The target is a protein from Actinomycetes that contains a thiamine pyrophosphate (TPP)-binding domain, and the sequence used here may cover just one domain of it. The binding site is a largely hydrophobic stretch of helices and strands, with a glycine-rich loop alongside and arginines at its edges.

Target sequence: MLTRDDVLARIARTAEAENAAVFIGNGLNPRALHSLADRDENFYMMGSMGLALPLAIGFSQRSGRTALAVEGDGNTLMGMSAMALAPTARGPLVHIVLDNQAYESTGGQRSPAPGFSFVGIARAARYTTAVSVTDPEEFSAALSEAVGAKQTGFIHVRTAADSGPPPPRVPYHPADITARFTARFRPCDT

The starting design is a three-helix minibinder of 63 residues: HIPIIGFFLFLQYLVIRYLIDNDDDDDDDLDDFLDVIETVQKLIQDFYQDHFGDNYEDYLDDY

Predicted structure:
């Protein structure tokens, strides 16, 4: 079973290898990523919903660096309008949605909305790749392909329902998260 | 409350609008976009301080 922590660990390894920025939507995902692999290049969204994607779009476009936009399904619903912009900005972007089944029926029969599909929306918006995965090898292959393409990739990944105690809160003030992120990328460094 | 969802949509609009209006500046003007990121953080902080007071940090994980 693919867990949130498995997905985030794989994202973290890829982000480090590619020297990529990670914009991660608020909730438990930033707390988990921080616990697993904190980096100055991780921008933990706090106090907002739906902003990870538009910020990732702008960053990848202006820096030329790969940006990973990592969201839960609720953040994605709030910020879907930016998906229309993502391919036209032409920065190297991988948009990853962790879906913990709050979106899906537990009866095993239905998606939360008839005909609704995050992948379908990504395809309509002309993302270069758009896949839905449920297992670790599929996710790793999809992530490797999307990052290697240096275009606009979309990965919807189904994760097990969250259980156990939540990860600790990210211990940084939001201003400090922002300052370390921008200091990391300002041109005074190589 | 209702104002917070409107605020999130407003921030998305501002960032999207910036990206559209400055498309001809995409020749690696990273410093300006990092300033946008800092401005967004300041707007979030100001909104939360205005609506939740001095303990606003307790509410940052709620959304």
């Amino acid at each position: 079973m693919l867990t949130r922590d498995d997905v985030l660990a794989r994202i973290a390894r890829t982000a480090e290898a590619e020297n990529a920025a990670v914009f991660i939507g608020n909730g438990l995902n930033p707390r988990a990523l921080h616990s697993l692999a904190d980096r100055d290049e991780n921008f933990y969204m706090m106090g907002s919903m739906g902003l990870a994607l538009p910020l990732a779009i702008g960053f990848s476009q202006r820096s030329g660096r790969t940006a990973l936009a990592v969201e839960g399904d609720g953040n994605t619903l709030m910020g879907m309008s930016a998906m229309a912009l993502a391919p036209t900005a032409r920065g190297p972007l991988v948009h990853i949605v962790l879906d913990n089944q709050a979106y899906e029926s537990t009866g095993g029969q239905r998606s939360p909305a008839p005909g609704f599909s995050f992948v379908g929306i990504a395809r309509a918006a002309r993302y270069t790749t758009a896949v839905s995965v449920t297992d670790p090898e599929e996710f790793s292959a999809a992530l490797s392909e999307a990052v290697g393409a240096k275009q606009t990739g979309f990965i919807h990944v189904r994760t097990a329902a969250d259980s156990g105690p939540p990860p600790p809160r990210v211990p940084y003030h939001p201003a400090d998260i922002t300052a370390r992120f921008t200091a990391r990328f300002r041109p005074c460094d190589t | 409350h209702i104002p917070i969802i409107g605020f999130f949509l407003f921030l998305q609009y501002l960032v999207i609008r910036y990206l559209i209006d400055n498309d001809d500046d995409d020749d690696d003007d990273l410093d300006d976009f990092l300033d946008v990121i800092e401005t967004v953080q300041k707007l979030i902080q100001d909104f939360y301080q205005d609506h939740f007071g001095d303990n606003y940090e307790d509410y940052l994980d709620d959304y």

All structures and binding outcomes described here come from computation, and none has been measured in the lab. Each variant makes its swaps on the parent, meaning the best design up to that point, and the swaps carry forward only if the variant improves on it.

The first variant, D28E+D35Y, is about as good a predicted binder as the starting design. The binder's loop residue 28 only grazes the target's Arg62, whether it is aspartate or glutamate. In helix 2, Asp35 forms a salt bridge with the target's Arg186, which tyrosine gives up, so that bridge seems dispensable here.

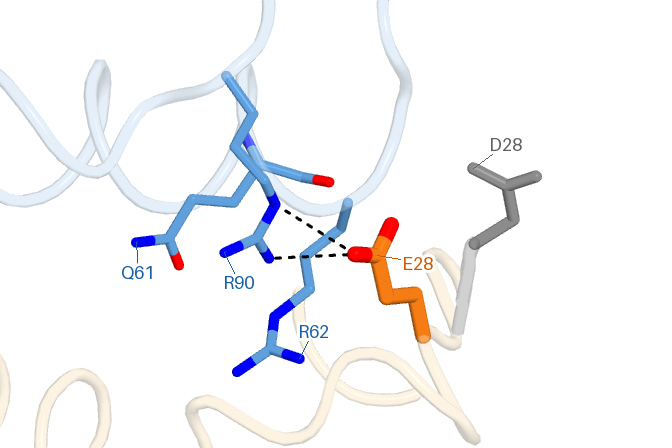
D28E near the target's Gln61, Arg62 and Arg90, with the old side chain in gray, the new one in orange and target residues in blue. Dashes in these pictures mark polar contacts in a single prediction; the discussion ignores those that don't recur across predictions.

I5L+Y18F, both in helix 1, leaves predicted binding about where it was. Leu5 brushes the target's Met78 as lightly as isoleucine does. Removing the hydroxyl from binder residue 18 lets its ring rest against the target's Arg62, but the closer contact brings no evident gain.

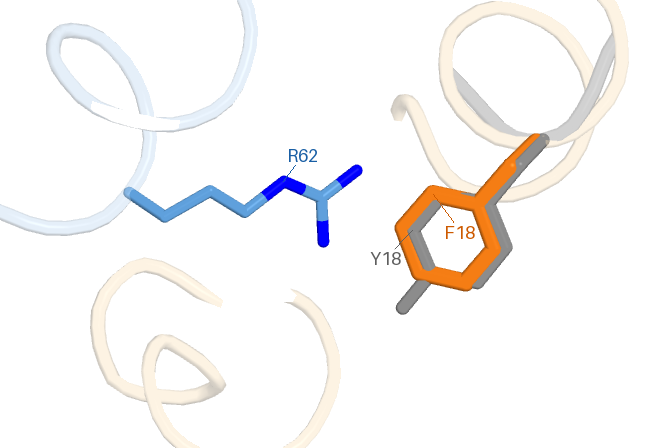
Y18F beside the target's Arg62.

With I20P+F33L, the design is a poorer predicted binder. Phe33 in helix 2 lies across the target's Leu55, Gly58, Phe59 and Arg62, and the smaller leucine no longer reaches Leu55. Pro20 picks up contacts with the target's Gln61 and Arg62, but the binder's neighboring Leu19 loses the target's Leu85. Proline tends to distort helices, so either a disturbed helix 1 or the missing ring could be responsible.

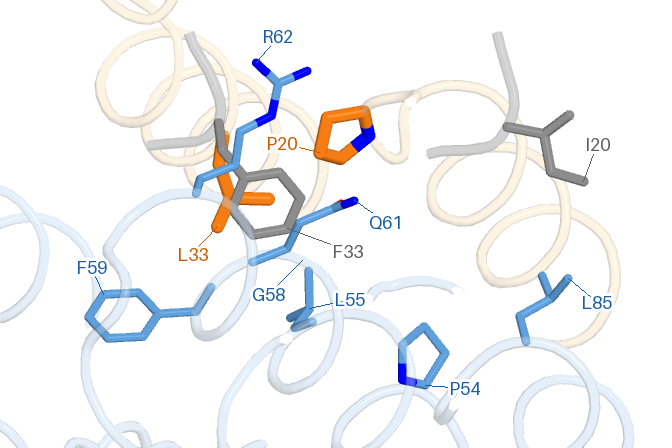
F33L and I20P with the target's Leu55, Phe59, Gln61, Arg62 and Leu85.

I20L+D25A is on a par with the parent as a predicted binder. Leucine at binder position 20 sits more snugly against the target's Leu85 than isoleucine does. In the following loop, Asp25 has no stable partner and alanine only skims the target's Arg62. Neither swap is kept.

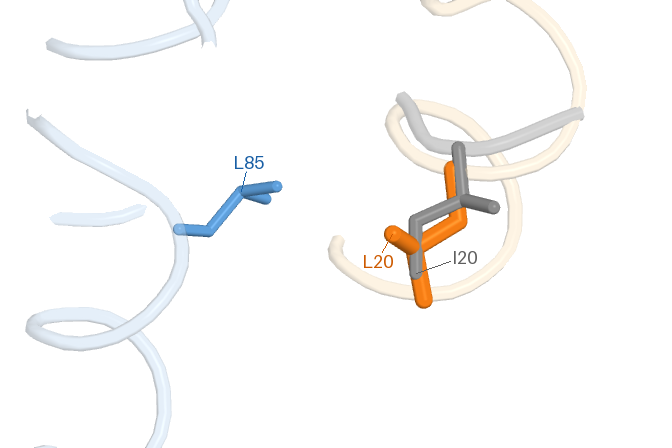
I20L next to the target's Leu85.

The variant L19F+I44Q is a poorer predicted binder. Leu19 in helix 1 fits among the target's Ile57, Gly58 and Leu85, and phenylalanine loses the Leu85 contact. In helix 2, Gln44 stays against the target's Gly47 and adds a hydrogen bond to the backbone of its Met46, while the binder's Ile37 loses touch with the target's Phe23. The new bond may not make up for the lost hydrophobic packing, though the effects of the swaps cannot be separated.

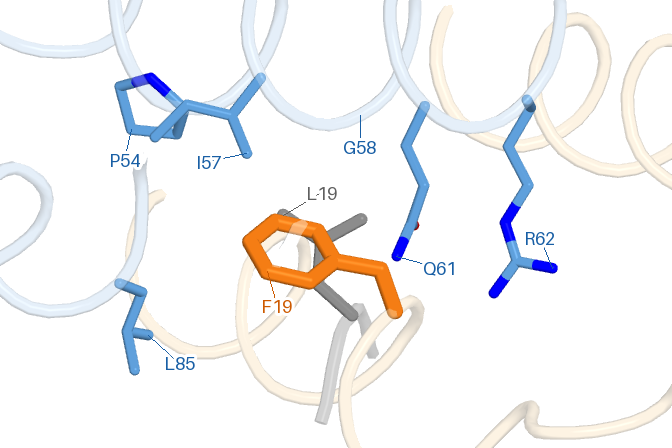
L19F among the target's Pro54, Ile57, Gly58 and Leu85.

D26T+E38Q makes little difference to predicted binding. Loop position 26 has no lasting contact with the target in either form. Glu38 in helix 2 hydrogen-bonds to the target's Thr182 and forms a salt bridge with its Arg186. Glutamine trades these for a hydrogen bond to Arg186 and still lies against the target's Thr178 and Thr182, suggesting that a neutral side chain of similar shape will do.

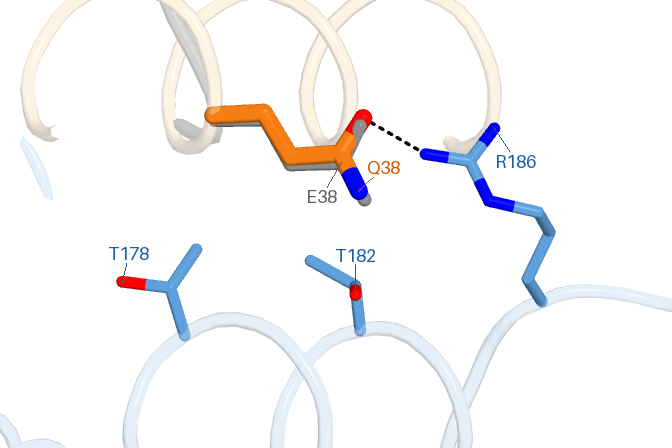
E38Q with the target's Thr178, Thr182 and Arg186.

Q12I+D29T is a better predicted binder and becomes the parent. Gln12 in helix 1 rests on the target's Gly50 and Leu51 and hydrogen-bonds to the backbone of its Met78. Isoleucine keeps the Gly50 and Leu51 contacts and replaces the bond with nonpolar contact against Met78, a plausible fit for this greasy patch. Loop residue 29 only grazes the target's Arg62 before and after. The visible change is at position 12, but the gain belongs to the pair.

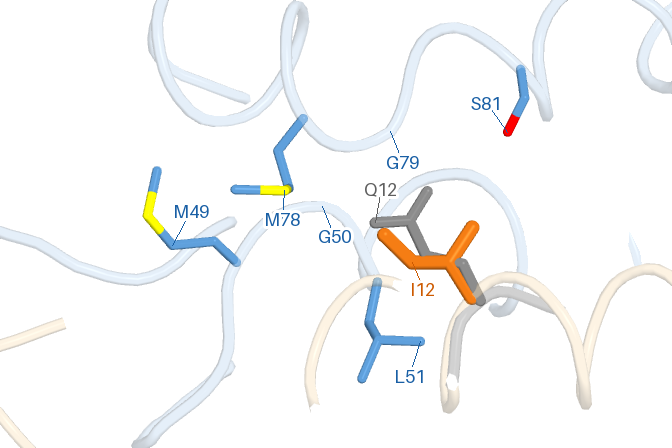
Q12I beside the target's Gly50, Leu51 and Met78.

On this new parent, L34F+E57D gives a poorer predicted binder. Phe34 in helix 2 keeps leucine's partners and adds the target's Phe181, but the binder's Asp31 loses a backbone hydrogen bond to the target's Arg186, and Asp35 loses its salt bridge to the same residue. In helix 3, the shorter Asp57 drops the hydrogen bond that glutamate makes with the target's His173. Crowding by the ring, the shortened acid or both may account for the result.

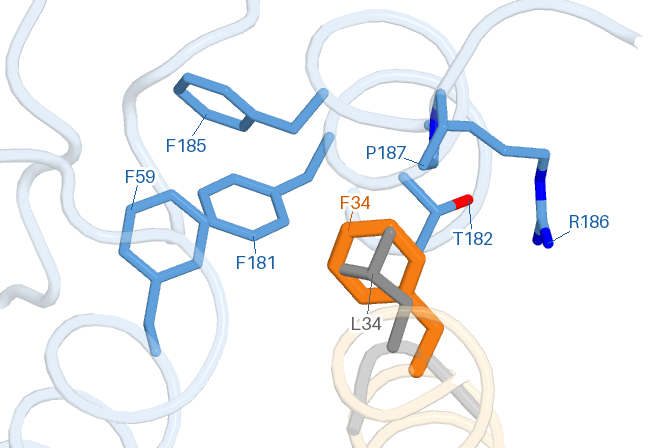
L34F among the target's Phe59, Phe181, Phe185 and Arg186.

I12N+V15F is a much poorer predicted binder. Asn12 hydrogen-bonds to the backbone of the target's Met49 but gives up isoleucine's contacts with Leu51 and Met78. One turn along helix 1, Phe15 meets the target's Pro54 and Leu55, just as valine does, with far more bulk. Meanwhile the binder's Leu34 and Ile37 lose the target's Phe59 and Phe23, respectively, which hints that the ring props the interface open.

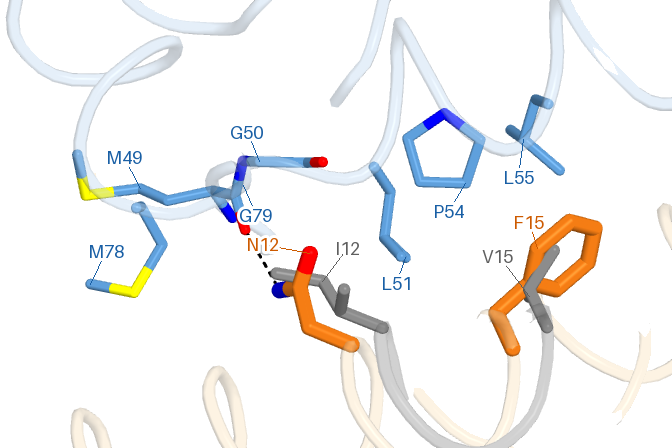
I12N and V15F with the target's Met49, Leu51, Pro54, Leu55 and Met78.

Predicted binding holds about steady with D23E+Y56F. The binder's loop residue Asp23 hydrogen-bonds to the target's Gln61, and Tyr56 in helix 3 does the same with the target's His173. Each replacement keeps only a faint contact, so neither bond looks essential, perhaps because water can satisfy these polar groups just as well.

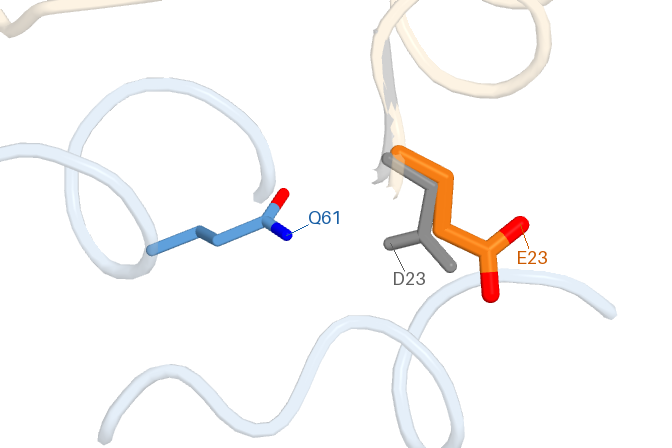
D23E near the target's Gln61.

F33M+L34F, a pair of neighbors in helix 2, yields a poorer predicted binder. Methionine at 33 loses contact with the target's Phe59, while Phe34 touches the same residues as leucine. Once again the binder's Asp31 and Asp35 lose bonds to the target's Arg186, and here its Ile37 also parts from the target's Phe23. The Arg186 losses accompany both L34F variants, suggesting that the ring is too large for this spot, although it is not tested alone.

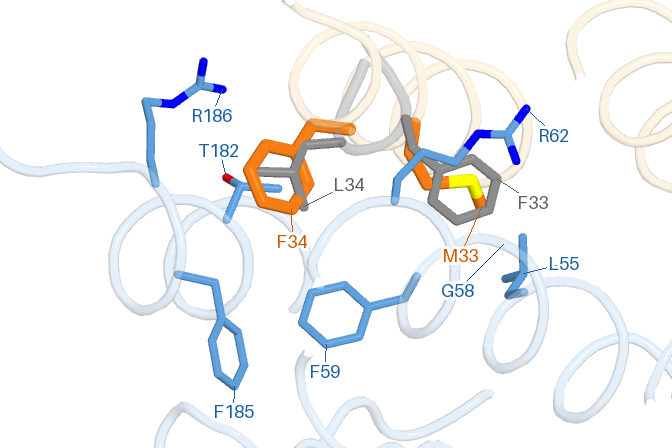
L34F and F33M with the target's Leu55, Phe59, Arg62, Phe185 and Arg186.

The variant L19F+L60F is a poorer predicted binder, even though both rings add contacts. Phe19 gains the target's Gly58 and Gln61, and Phe60 in helix 3 gains packing against the target's Gly47 and a backbone hydrogen bond to its Asn26. Nearby, however, the binder's Asp23 and Tyr56 lose their hydrogen bonds, and Glu57 sits less closely against the target's His173. Losing those same bonds is harmless in D23E+Y56F, so the contacts do not fully explain this outcome.

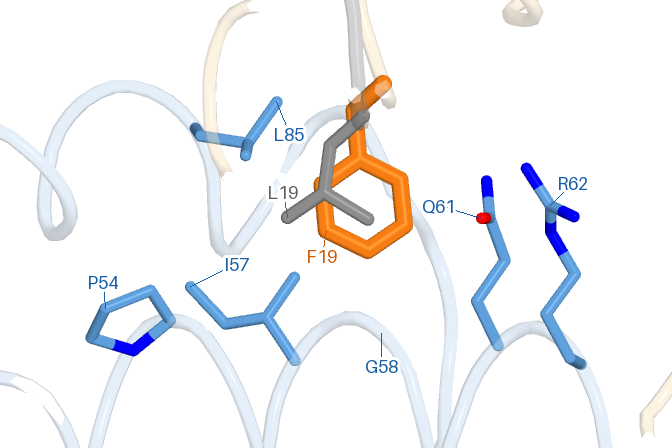
L19F beside the target's Ile57, Gly58, Gln61 and Leu85.

With L30A+F33Y, the result is a poorer predicted binder. Leu30, at the start of helix 2, spans the target's Phe59, Arg62 and Ser63, whereas alanine reaches only Ser63. Tyr33 exchanges nonpolar contact with the target's Leu55 for a hydrogen bond to its backbone. Both swaps thin the hydrophobic cover over this target helix, which is a likely reason for the decline.

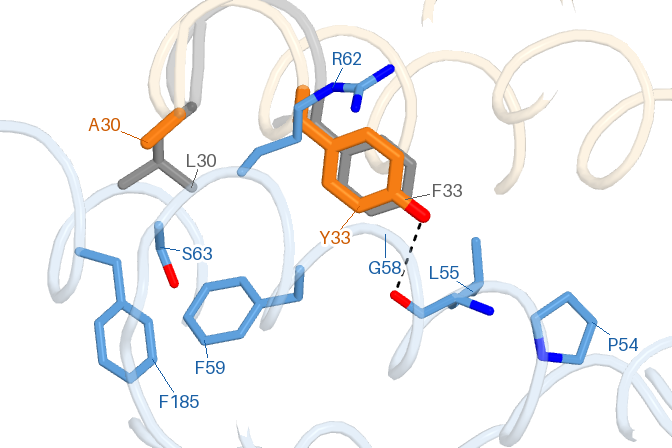
F33Y and L30A with the target's Leu55, Phe59, Arg62 and Ser63.

I37D+Y63S is a far poorer predicted binder, and the design can no longer be placed reliably on the target. In the parent, Ile37 in helix 2 sits against the target's Phe23 and Phe43, while the binder's terminal Tyr63 makes a backbone hydrogen bond to the target's Asn26. Burying a charge against aromatic rings is costly, which makes Asp37 the likelier culprit, but there are no trustworthy new contacts to confirm it.

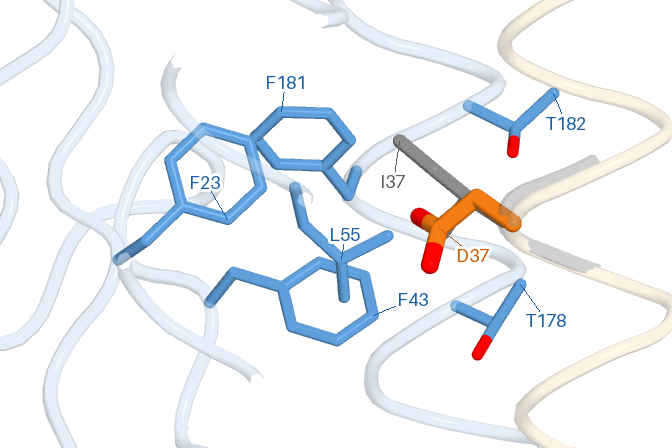
I37D near the target's Phe23, Phe43, Leu55 and Phe181.

D28V+Q45I gives a better predicted binder, and both swaps carry forward. In the current parent, Asp28 forms a salt bridge with the target's Arg62. Valine instead lies against that arginine and makes a backbone hydrogen bond to it, and the binder's Asp25 gains such a bond too. In helix 2, Gln45 hardly reaches the target, whereas isoleucine settles onto the target's His173 and Pro174. Closer nonpolar contact at either site could explain the improvement.

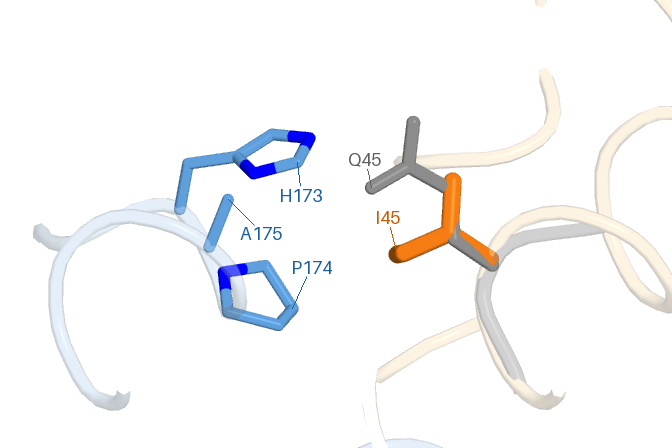
Q45I beside the target's His173, Pro174 and Ala175.

Against the updated parent, I20W+I44W is a poorer predicted binder. Trp20 contacts the target's Leu85, as isoleucine already does. Trp44 keeps the target's Gly47 and Ser48, extends to its Phe43, Met45 and Leu51, and hydrogen-bonds to its Met46 backbone. Nothing in these richer contacts accounts for the decline, though fitting such large rings may introduce strain.

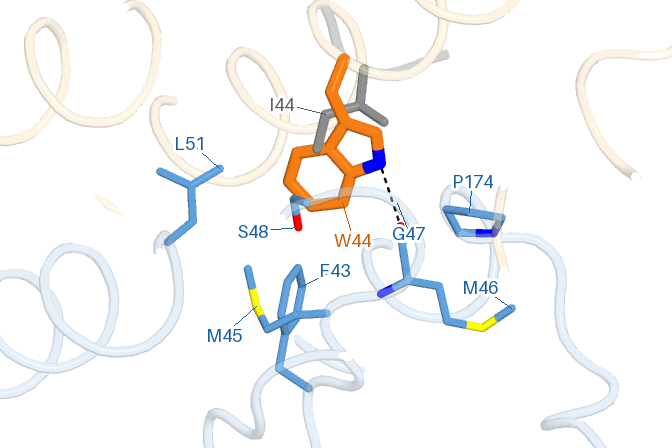
I44W among the target's Phe43, Met45, Met46, Gly47, Ser48 and Leu51.

F8M+Y63H comes out roughly level with the parent in predicted binding. Met8 in helix 1 keeps phenylalanine's contacts with the target's Ser48 and Met49 but loses Gly47. The binder's His63 picks up that glycine and preserves the backbone hydrogen bond to the target's Asn26. The swaps may each be mild, or they may offset one another.

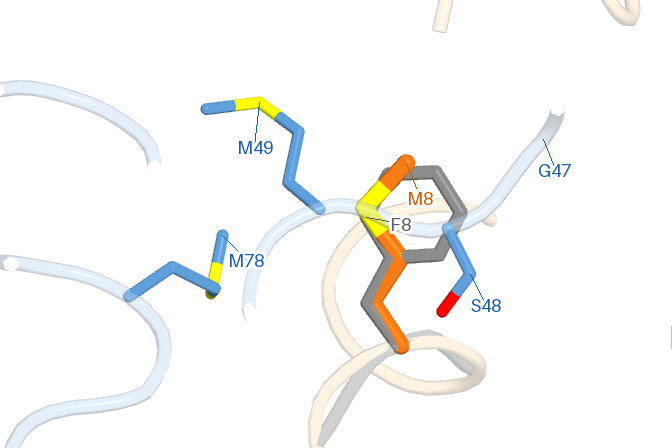
F8M with the target's Gly47, Ser48, Met49 and Met78.

I12Q+I44L is about as good a predicted binder as the parent, which stays in place. Restoring the binder's Gln12 brings back the hydrogen bond to the target's Met78 backbone at the expense of isoleucine's packing. Leu44 covers the target's Gly47 and Ser48 just as isoleucine does. This tempers the earlier lesson from Q12I+D29T: either isoleucine has little advantage over glutamine at position 12, or other changes compensate here.

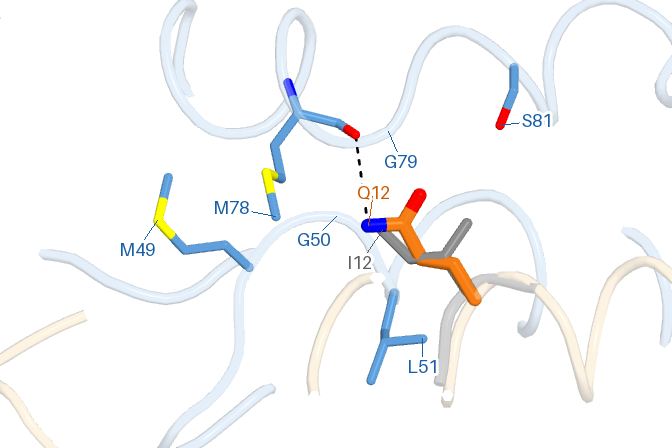
I12Q near the target's Gly50, Leu51 and Met78.

The best design overall carries Q12I+D28V+D29T+Q45I. It is a better predicted binder than the starting design, and its interface is modelled with confidence.

Final sequence: HIPIIGFFLFLIYLVIRYLIDNDDDDDVTLDDFLDVIETVQKLIIDFYQDHFGDNYEDYLDDY

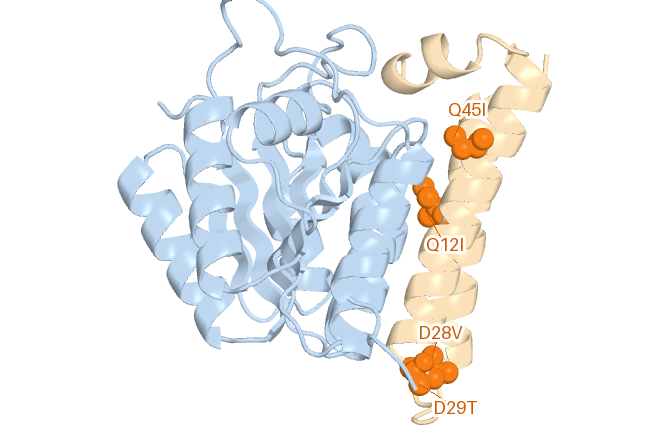
The whole final complex, with the target in pale blue, the binder in pale orange and the side chains that differ from the start as orange spheres.

For this target, the predictions favor a hydrophobic face on helices 1 and 2, built mostly from medium-sized side chains. On helix 1, Ile12, Val15 and Leu19 cover the target's surface from Leu51 and Met78 to Ile57 and Leu85, with glutamine also workable at 12. On helix 2, Leu30, Phe33 and Leu34 surround the target's Phe59, and Ile37 meets its Phe23 and Phe43. Position 33 appears to suit phenylalanine, since the variants with leucine, methionine or tyrosine there all fare worse. Branched nonpolar residues at binder positions 28 and 45, facing the target's Arg62 and Pro174, are favored as a pair.

The polar rim is more forgiving. The binder's acidic residues pair with the target's Arg31, Arg169 and Arg186, yet the charge at binder position 35 or 38 can go with little predicted effect, as can the hydrogen bonds from positions 23 and 56.

The predictions argue most strongly against the variant that puts a charge at binder position 37 and the one that combines asparagine at 12 with a ring at 15. They also disfavor variants with aromatic bulk at 19, 34 or 44, proline or tryptophan at 20, or alanine at 30. Because every swap is tested with a partner, these preferences are inferences, but together they favor side chains that fit the available space over larger ones that simply touch more of the target.